Student: An arginine on a target loop catches my eye, with several binder side chains gathered around it. The target is the Cryptic loci regulator 2 N-terminal domain-containing protein from Aureobasidium: MNAPPPPPPAAAANAFFDLSLLPGSNGTGRQPRANHGYVLIAGNQDPRAPHYLSKLSGKYSSRYGVAVQFTNLPQGYTLWWKAKPGRFTRNGTPVGAFYVYGHPRGPFRSVGTLIVHLHSIINNVAPCQCVKC

The starting design is a 64-residue minibinder: MSILEQFFEEMDNVADAKDFERVLRKYARIITDEDDKRIMMEMARDIAKDSPDFYRVFRKVFLQ

Co-folded model of the target and the binder:
């Protein structure tokens, strides 16, 4: 079993990692345009927030061979949801997508693109290999 | 899980333009329902905004 990359200690169970403590995240607090159907997924009262963080953590952990659970987004980043108009699941639930805003070059529209950015800032990969940098 | 929902899940895993093209070409062959094809293209167009490389892939797969 490989040790996780610095700074978190290696553990067999998930290590909790608060991304808001990372220096140099380049988050700007940029938000989507008002009245364009974006709903802020604010914190601990919306179950979509822990759901997204769990998915983000699982895919990051799988891609990079570590066991980590992120407890927050980096400073200056926020989670949003927007429904796709007129689309519903077979159970009648609206179809939509999550967006993570904060990067100066626009939102992340998928978990896969965001975890490359997170890996670069956690591990000091230069240049950052995410599609926005 | 429906084929369109599978597409959404694989698209959420896309990290770079190589992944983007692979997923788009895979599901362009599989998704036969015309409404589902339109939804796939709309989602792909949205994600293509992430970078110029993604947009070039989108054009290559859907507009040529």
């Amino acid at each position: 079993m490989n040790a996780p990359p610095p700074p978190p200690p290696a553990a067999a169970a998930n290590a909790f990692f608060d991304l808001s403590l990372l220096p140099g995240s380049n988050g700007t607090g940029r938000q989507p345009r008002a009245n364009h159907g974006y709903v802020l997924i604010a914190g601990n009262q919306d179950p979509r927030a822990p759901h997204y963080l769990s998915k983000l953590s699982g895919k990051y952990s799988s891609r990079y061979g570590v066991a980590v659970q992120f407890t927050n987004l980096p400073q200056g980043y926020t989670l949003w949801w927007k429904a796709k108009p007129g689309r519903f699941t077979r159970n009648g639930t609206p179809v939509g997508a999550f967006y993570v805003y904060g990067h100066p070059r626009g939102p992340f529209r998928s978990v896969g693109t965001l975890i490359v950015h997170l890996h670069s800032i956690i591990n000091n990969v230069a240049p950052c290999q995410c599609v926005k940098c | 899980m429906s084929i369109l929902e599978q597409f959404f899940e694989e698209m959420d895993n896309v990290a770079d333009a190589k992944d983007f093209e692979r997923v788009l070409r895979k599901y362009a062959r599989i998704i036969t329902d015309e409404d589902d094809k339109r939804i796939m293209m709309e989602m792909a167009r949205d994600i293509a905004k992430d970078s110029p490389d993604f947009y070039r892939v989108f054009r290559k797969v859907f507009l040529q």

Tutor: That is the target's Arg109, which pairs with binder Asp46 and Asp50 in a site rich in positive charge. Every structure and binding change here is computed, and none is measured. Each step is compared with the template, meaning the best design so far.

Student: I'm tempted to drop E9A/E42I/F54V. Would I miss a better binder?

Tutor: No, drop it; predicted binding declines sharply. The swaps remove binder Glu9's salt bridge to target Lys55 and binder Glu42's to target Arg87, and shrink the side chain lying on target Thr113 and Val131. No reliable placement emerges, and the three losses can't be separated.

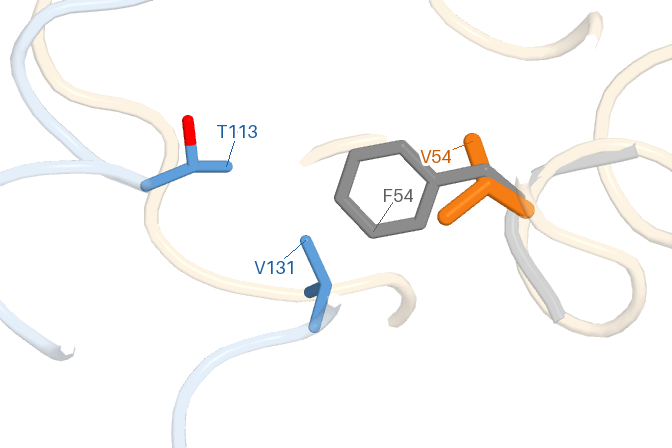
F54V laid onto the template's pose beside target Thr113 and Val131, with the old side chain gray, the new one orange and target residues blue. These views use one predicted model apiece and draw its polar contacts as dashes; the text follows the consensus of the predictions, so the two can differ.

Student: If N13D/I47F were made, would binding suffer?

Tutor: No, it is predicted to improve, so this becomes the template. In binder helix 1, Asp13 turns a hydrogen bond with target Lys59 into a salt bridge. In helix 3, Ile47 only grazes target Arg109, whereas Phe47 rests against it and target Ser110. Charge matching or fuller packing could explain the gain.

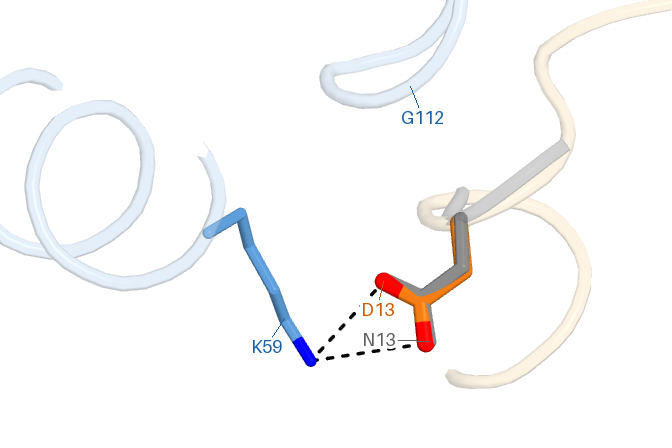
N13D with target Lys59 and Gly112.

Student: Is the effect of S51E on affinity positive, negative, or null?

Tutor: Positive, as modelled, and it is carried forward. Ser51, on a binder loop, has no lasting contact, while Glu51 lies against target Lys132 and forms a salt bridge. That seems to outweigh the bridges binder Asp46 and Asp50 lose to target Arg109, perhaps helped by Asp46 pairing with target Lys84.

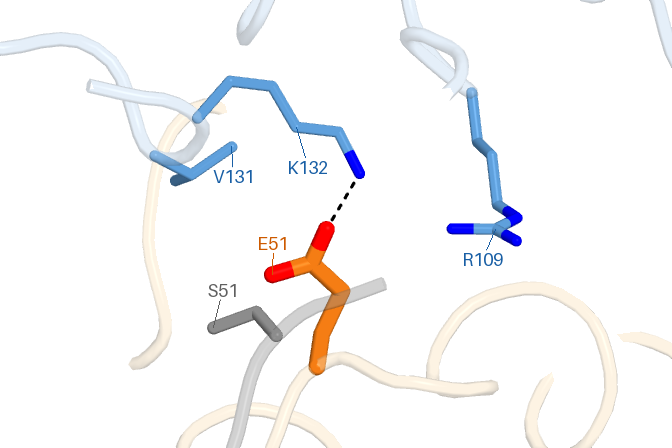
S51E with target Arg109, Val131 and Lys132.

Student: Does F8I/M43W give better affinity than the template has?

Tutor: No, predicted affinity is about equal, so the template stays. Binder Trp43 keeps methionine's contacts with target Lys84, Val95 and Gly96 and adds Ala97, but binder Ile8 nearly loses the phenylalanine's contact with target Val95. Gains and losses may cancel.

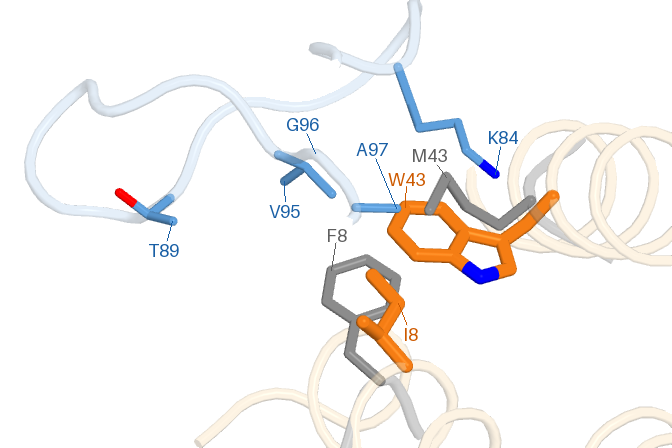
F8I/M43W with target Lys84, Val95, Gly96 and Ala97.

Student: Would E42D/D46W make the binder better?

Tutor: Probably not; it looks far worse, with no dependable docking. In the template, binder Glu42 pairs with target Arg87, and binder Asp46 with target Lys84. Shortening one acid and replacing the other with a bulky ring plausibly disrupts both pairs.

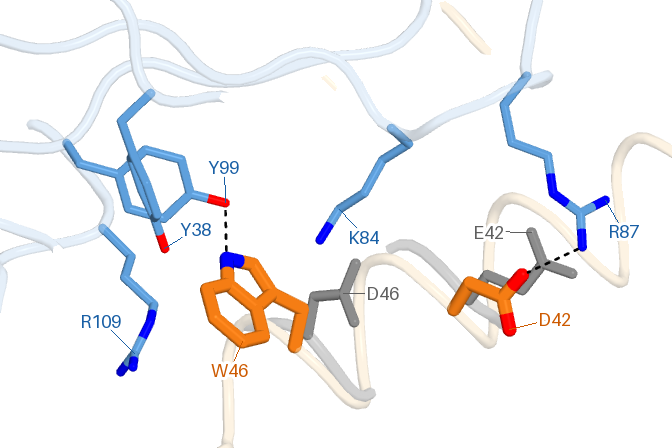
E42D/D46W with target Lys84, Arg87, Tyr99 and Arg109.

Student: Would D36T/R38F/E51D count as affinity maturation?

Tutor: No, it badly erodes predicted affinity, and the binding position becomes uncertain. Losing binder Arg38 might ease repulsion from target Arg87. But the binder also gives up Asp36's salt bridge to target Arg90 and shortens the acid reaching target Lys132. Any of the three could be responsible.

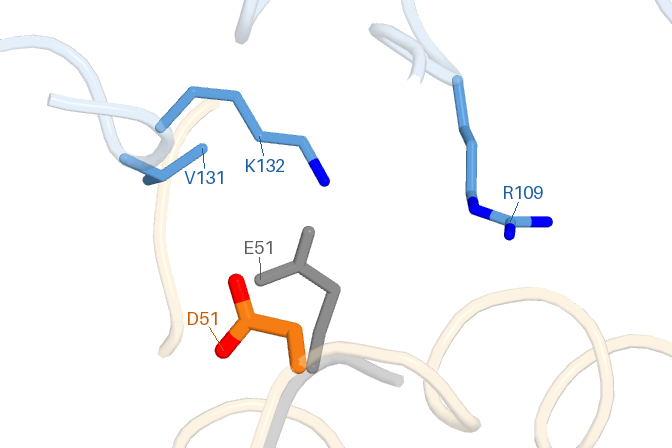
E51D with target Arg109, Val131 and Lys132.

Student: Would dropping L4I/I39F/D53S mean missing a better binder?

Tutor: Yes, keep it as the new template; it is predicted to bind better. Binder Ile39 touches target Arg87 and Val95, while Phe39 lies against target Lys84 and Arg87, whose long, cationic side chains suit an aromatic ring. Binder Ser53 newly brushes target Val131, and position 4 has no steady contact either way. The ring is an appealing explanation, but it isn't tested alone.

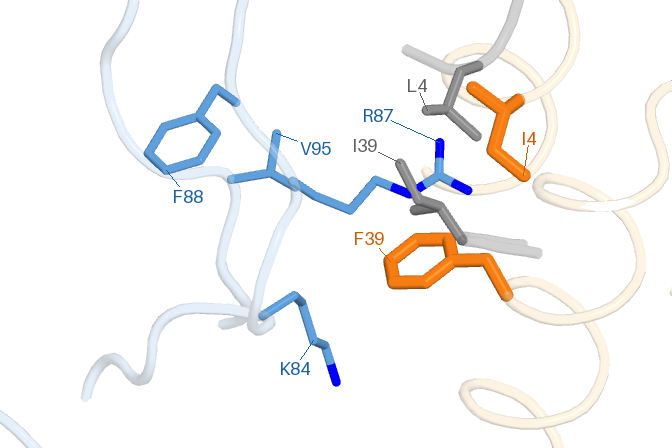
L4I/I39F with target Lys84, Arg87, Phe88 and Val95.

Student: Would binding suffer with R45E?

Tutor: Yes, it is expected to suffer, so binder Arg45 stays. Neither residue holds a steady target contact, which leaves the decline unexplained. Adding an acid doesn't automatically help against a basic site.

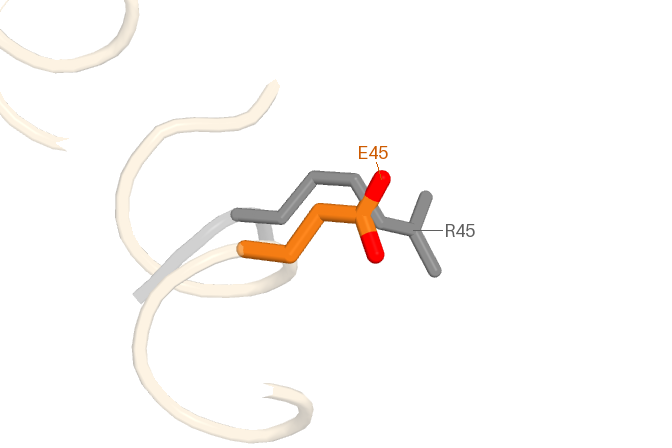
R45E, with no target residue near enough to draw.

Student: Is the effect of E10D/D16M/K49R positive, negative, or null?

Tutor: Positive for predicted affinity, and all three join the template. Binder Met16 reaches target Val116, a hydrophobic contact that Asp16 lacks. Binder Arg49 keeps lysine's backbone hydrogen bond with target Arg109, though it brings like charges close, and binder position 10 still has no partner. Met16 may be the useful swap, but nothing isolates it.

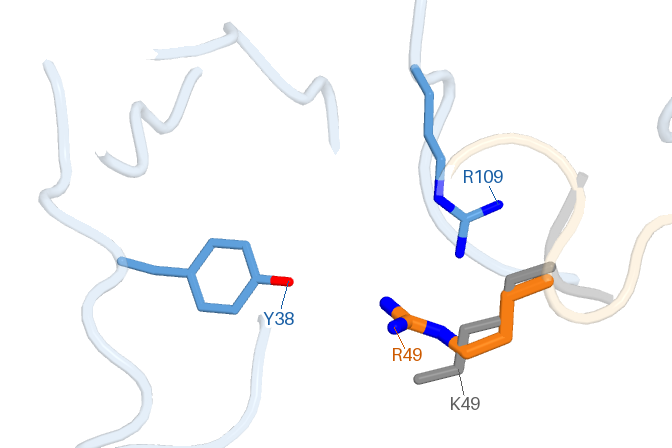
K49R with target Tyr38 and Arg109.

Student: Does R49F/E51G beat the template's affinity?

Tutor: No, computed affinity is much poorer, with no convincing bound arrangement. Glycine removes binder Glu51's salt bridge to target Lys132 and its packing on target Val131, and may loosen the loop. A ring at binder position 49 could also disturb the backbone hydrogen bond with target Arg109.

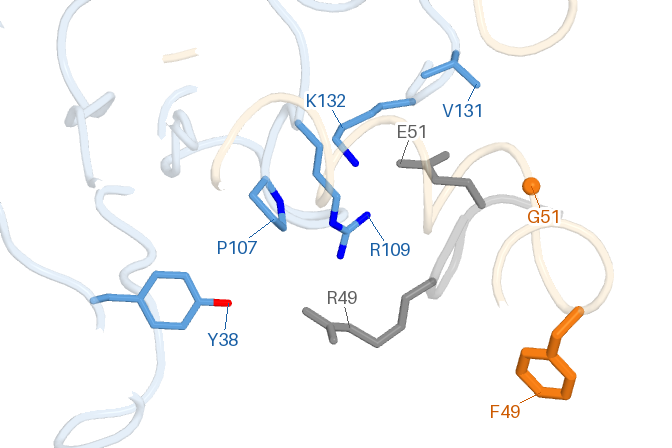
R49F/E51G laid onto the template's pose, with target Arg109, Val131 and Lys132.

Student: Would Y27F/M43W/R45E improve the binder?

Tutor: Probably not; it looks far worse, and the binder shifts. Its residue 43 leaves target Lys84 for Tyr99 and Arg109, its previously unpaired position 45 bridges to target Arg33, and its position 27 stays out of contact. Binder Glu9 loses target Lys55, and binder Asp12 loses a backbone bond to target Val111. The new contacts apparently can't replace those anchors.

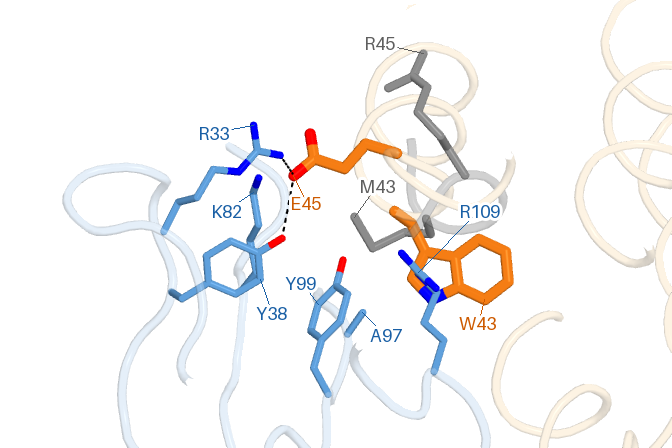
M43W/R45E with the old binder laid onto the new pose, near target Arg33, Tyr99 and Arg109.

Student: Is V14Y/M16W an affinity-maturing change?

Tutor: No, modelled affinity erodes steeply. Binder Tyr14 keeps valine's backbone bonds to target Ser110 and Thr113 and adds packing there, while binder Trp16 touches target Gln129 as well as Val116. However, binder Phe47 loses target Arg109 and Ser110, so the larger rings may crowd out existing packing.

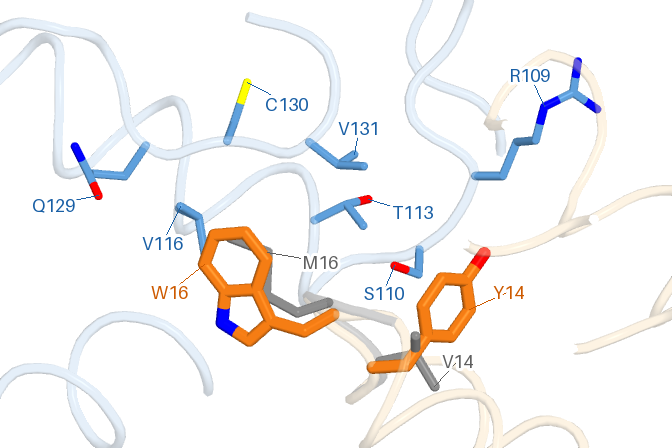
V14Y/M16W with target Ser110, Thr113, Val116 and Gln129.

Student: If I drop D12S/D13P/F39Y, do I miss a better binder?

Tutor: No, predicted binding falls heavily, leaving no trustworthy pose. Binder Asp12 and Asp13 pair with target Lys55 and Lys59, and Asp12 also bonds to the backbone of target Val111 and Gly112. The swaps remove both charges, and proline may distort the binder's backbone. The hydroxyl added near target Lys84 and Arg87 can't be judged separately.

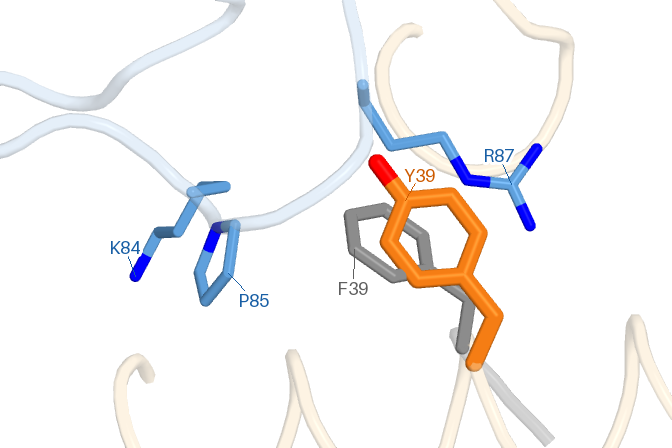
F39Y laid onto the template's pose, with target Lys84, Pro85 and Arg87.

Student: If M11S/D36W were made, would binding suffer?

Tutor: Yes, severely, in a prediction that can't place the binder with confidence. Tryptophan can't supply binder Asp36's salt bridge, now with target Arg87. Binder Met11 only skims target Ser110, though it might support the binder's own fold.

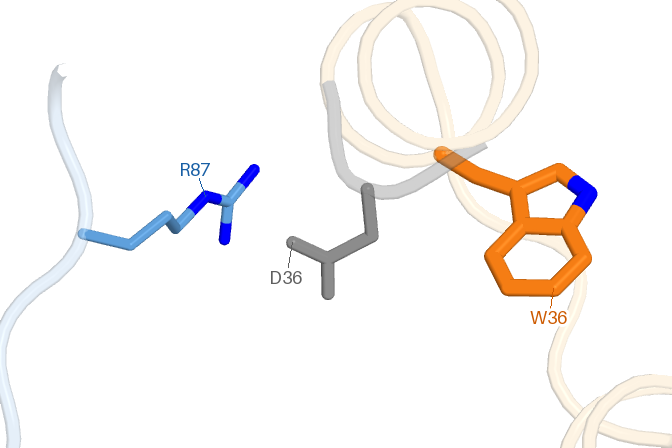
D36W laid onto the template's pose beside target Arg87.

Student: Is M43W alone positive, negative, or null for affinity?

Tutor: Strongly negative, as computed. Binder Met43 lies on target Lys84, but Trp43 settles on target Arg109. Binder Phe8 loses target Val95, and binder Asp12 loses hydrogen bonds to target Val111. The large ring seems unable to fit this template without disturbing helix 1.

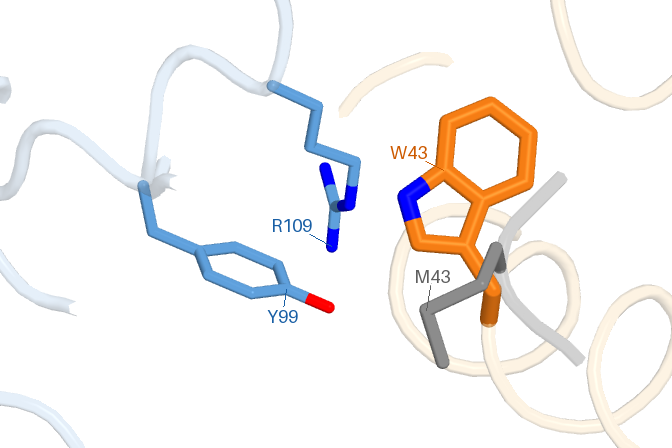
M43W with the old binder laid onto the new pose, near target Tyr99 and Arg109.

Student: Does F8I/M43W give better affinity than the present template has?

Tutor: Yes, better predicted affinity, and the pair is carried forward. Binder Trp43 keeps target Lys84 and adds Gly96 and Ala97, small strand residues that leave space for a flat ring. Binder Ile8 only grazes target Val95, whereas Phe8 lies on both it and Lys84. Since tryptophan alone does so poorly, the smaller Ile8 probably makes room for it. The same pair is neutral on the earlier template, so swaps adopted since then appear to matter.

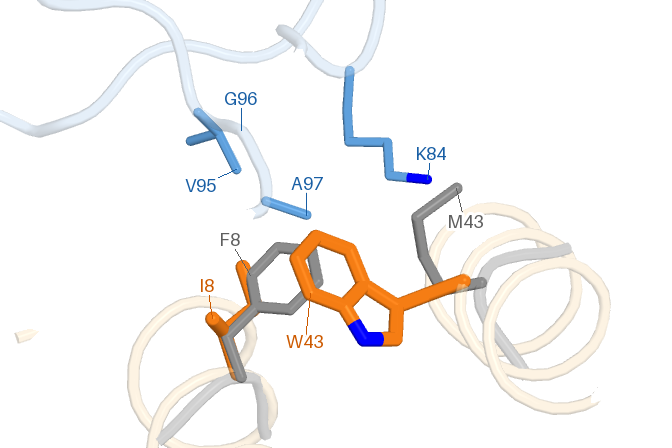
F8I/M43W with target Lys84, Val95, Gly96 and Ala97.

Student: Would E51V make the binder better?

Tutor: Probably not; it looks unchanged, so binder Glu51 stays. Valine trades the salt bridge with target Lys132 for packing on target Val131, while binder Asp46 regains a bridge to target Arg109. Either kind of contact seems to serve here.

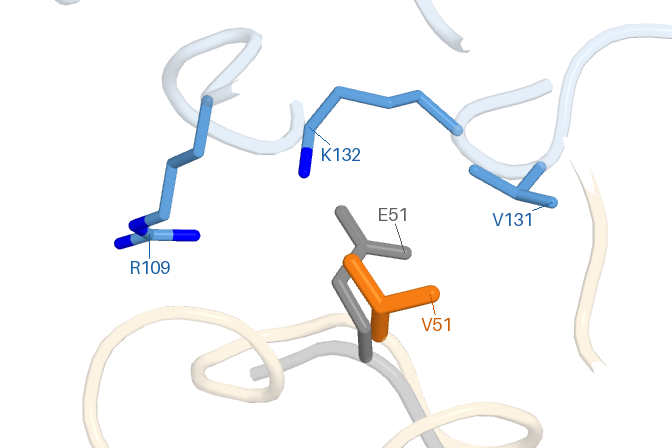
E51V with target Arg109, Val131 and Lys132.

Student: Which design comes out best overall?

Tutor: The one carrying L4I/F8I/E10D/N13D/D16M/I39F/M43W/I47F/K49R/S51E/D53S. Its interface is confidently modelled, and it is predicted to bind far better than the start: MSIIEQFIEDMDDVAMAKDFERVLRKYARIITDEDDKRFMMEWARDFARDEPSFYRVFRKVFLQ

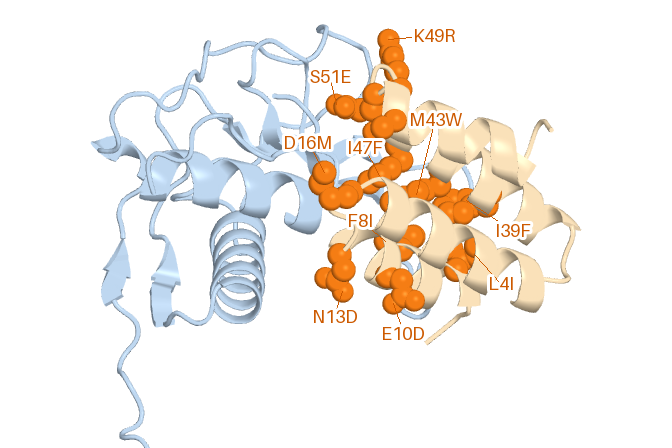
The whole final complex, with the target pale blue, the binder pale orange and side chains that differ from the start as orange spheres.

Student: So what does this target want from a binder?

Tutor: The predictions favor acids placed against specific basic partners. Binder Glu9 and Asp12 meet target Lys55, binder Asp13 meets target Lys59, and binder Asp36 and Asp46 meet target Arg87 and Lys84, respectively. Binder Asp12 and Val14 add backbone hydrogen bonds along target Ser110 to Thr113. Binder position 51 can use either glutamate or valine.

They also favor designs with aromatic packing: binder Phe39 on target Lys84 and Arg87, binder Phe47 on target Arg109 and Ser110, and binder Phe54 on target Thr113 and Val131. Binder Trp43 suits target Gly96 and Ala97, but helps only alongside Ile8.

They disfavor Trp43 with Phe8 retained, glutamate at binder position 45, and large rings at binder positions 14 and 16 together. Combinations that strip the binder's paired acids also fare badly, though no single swap in them can be blamed.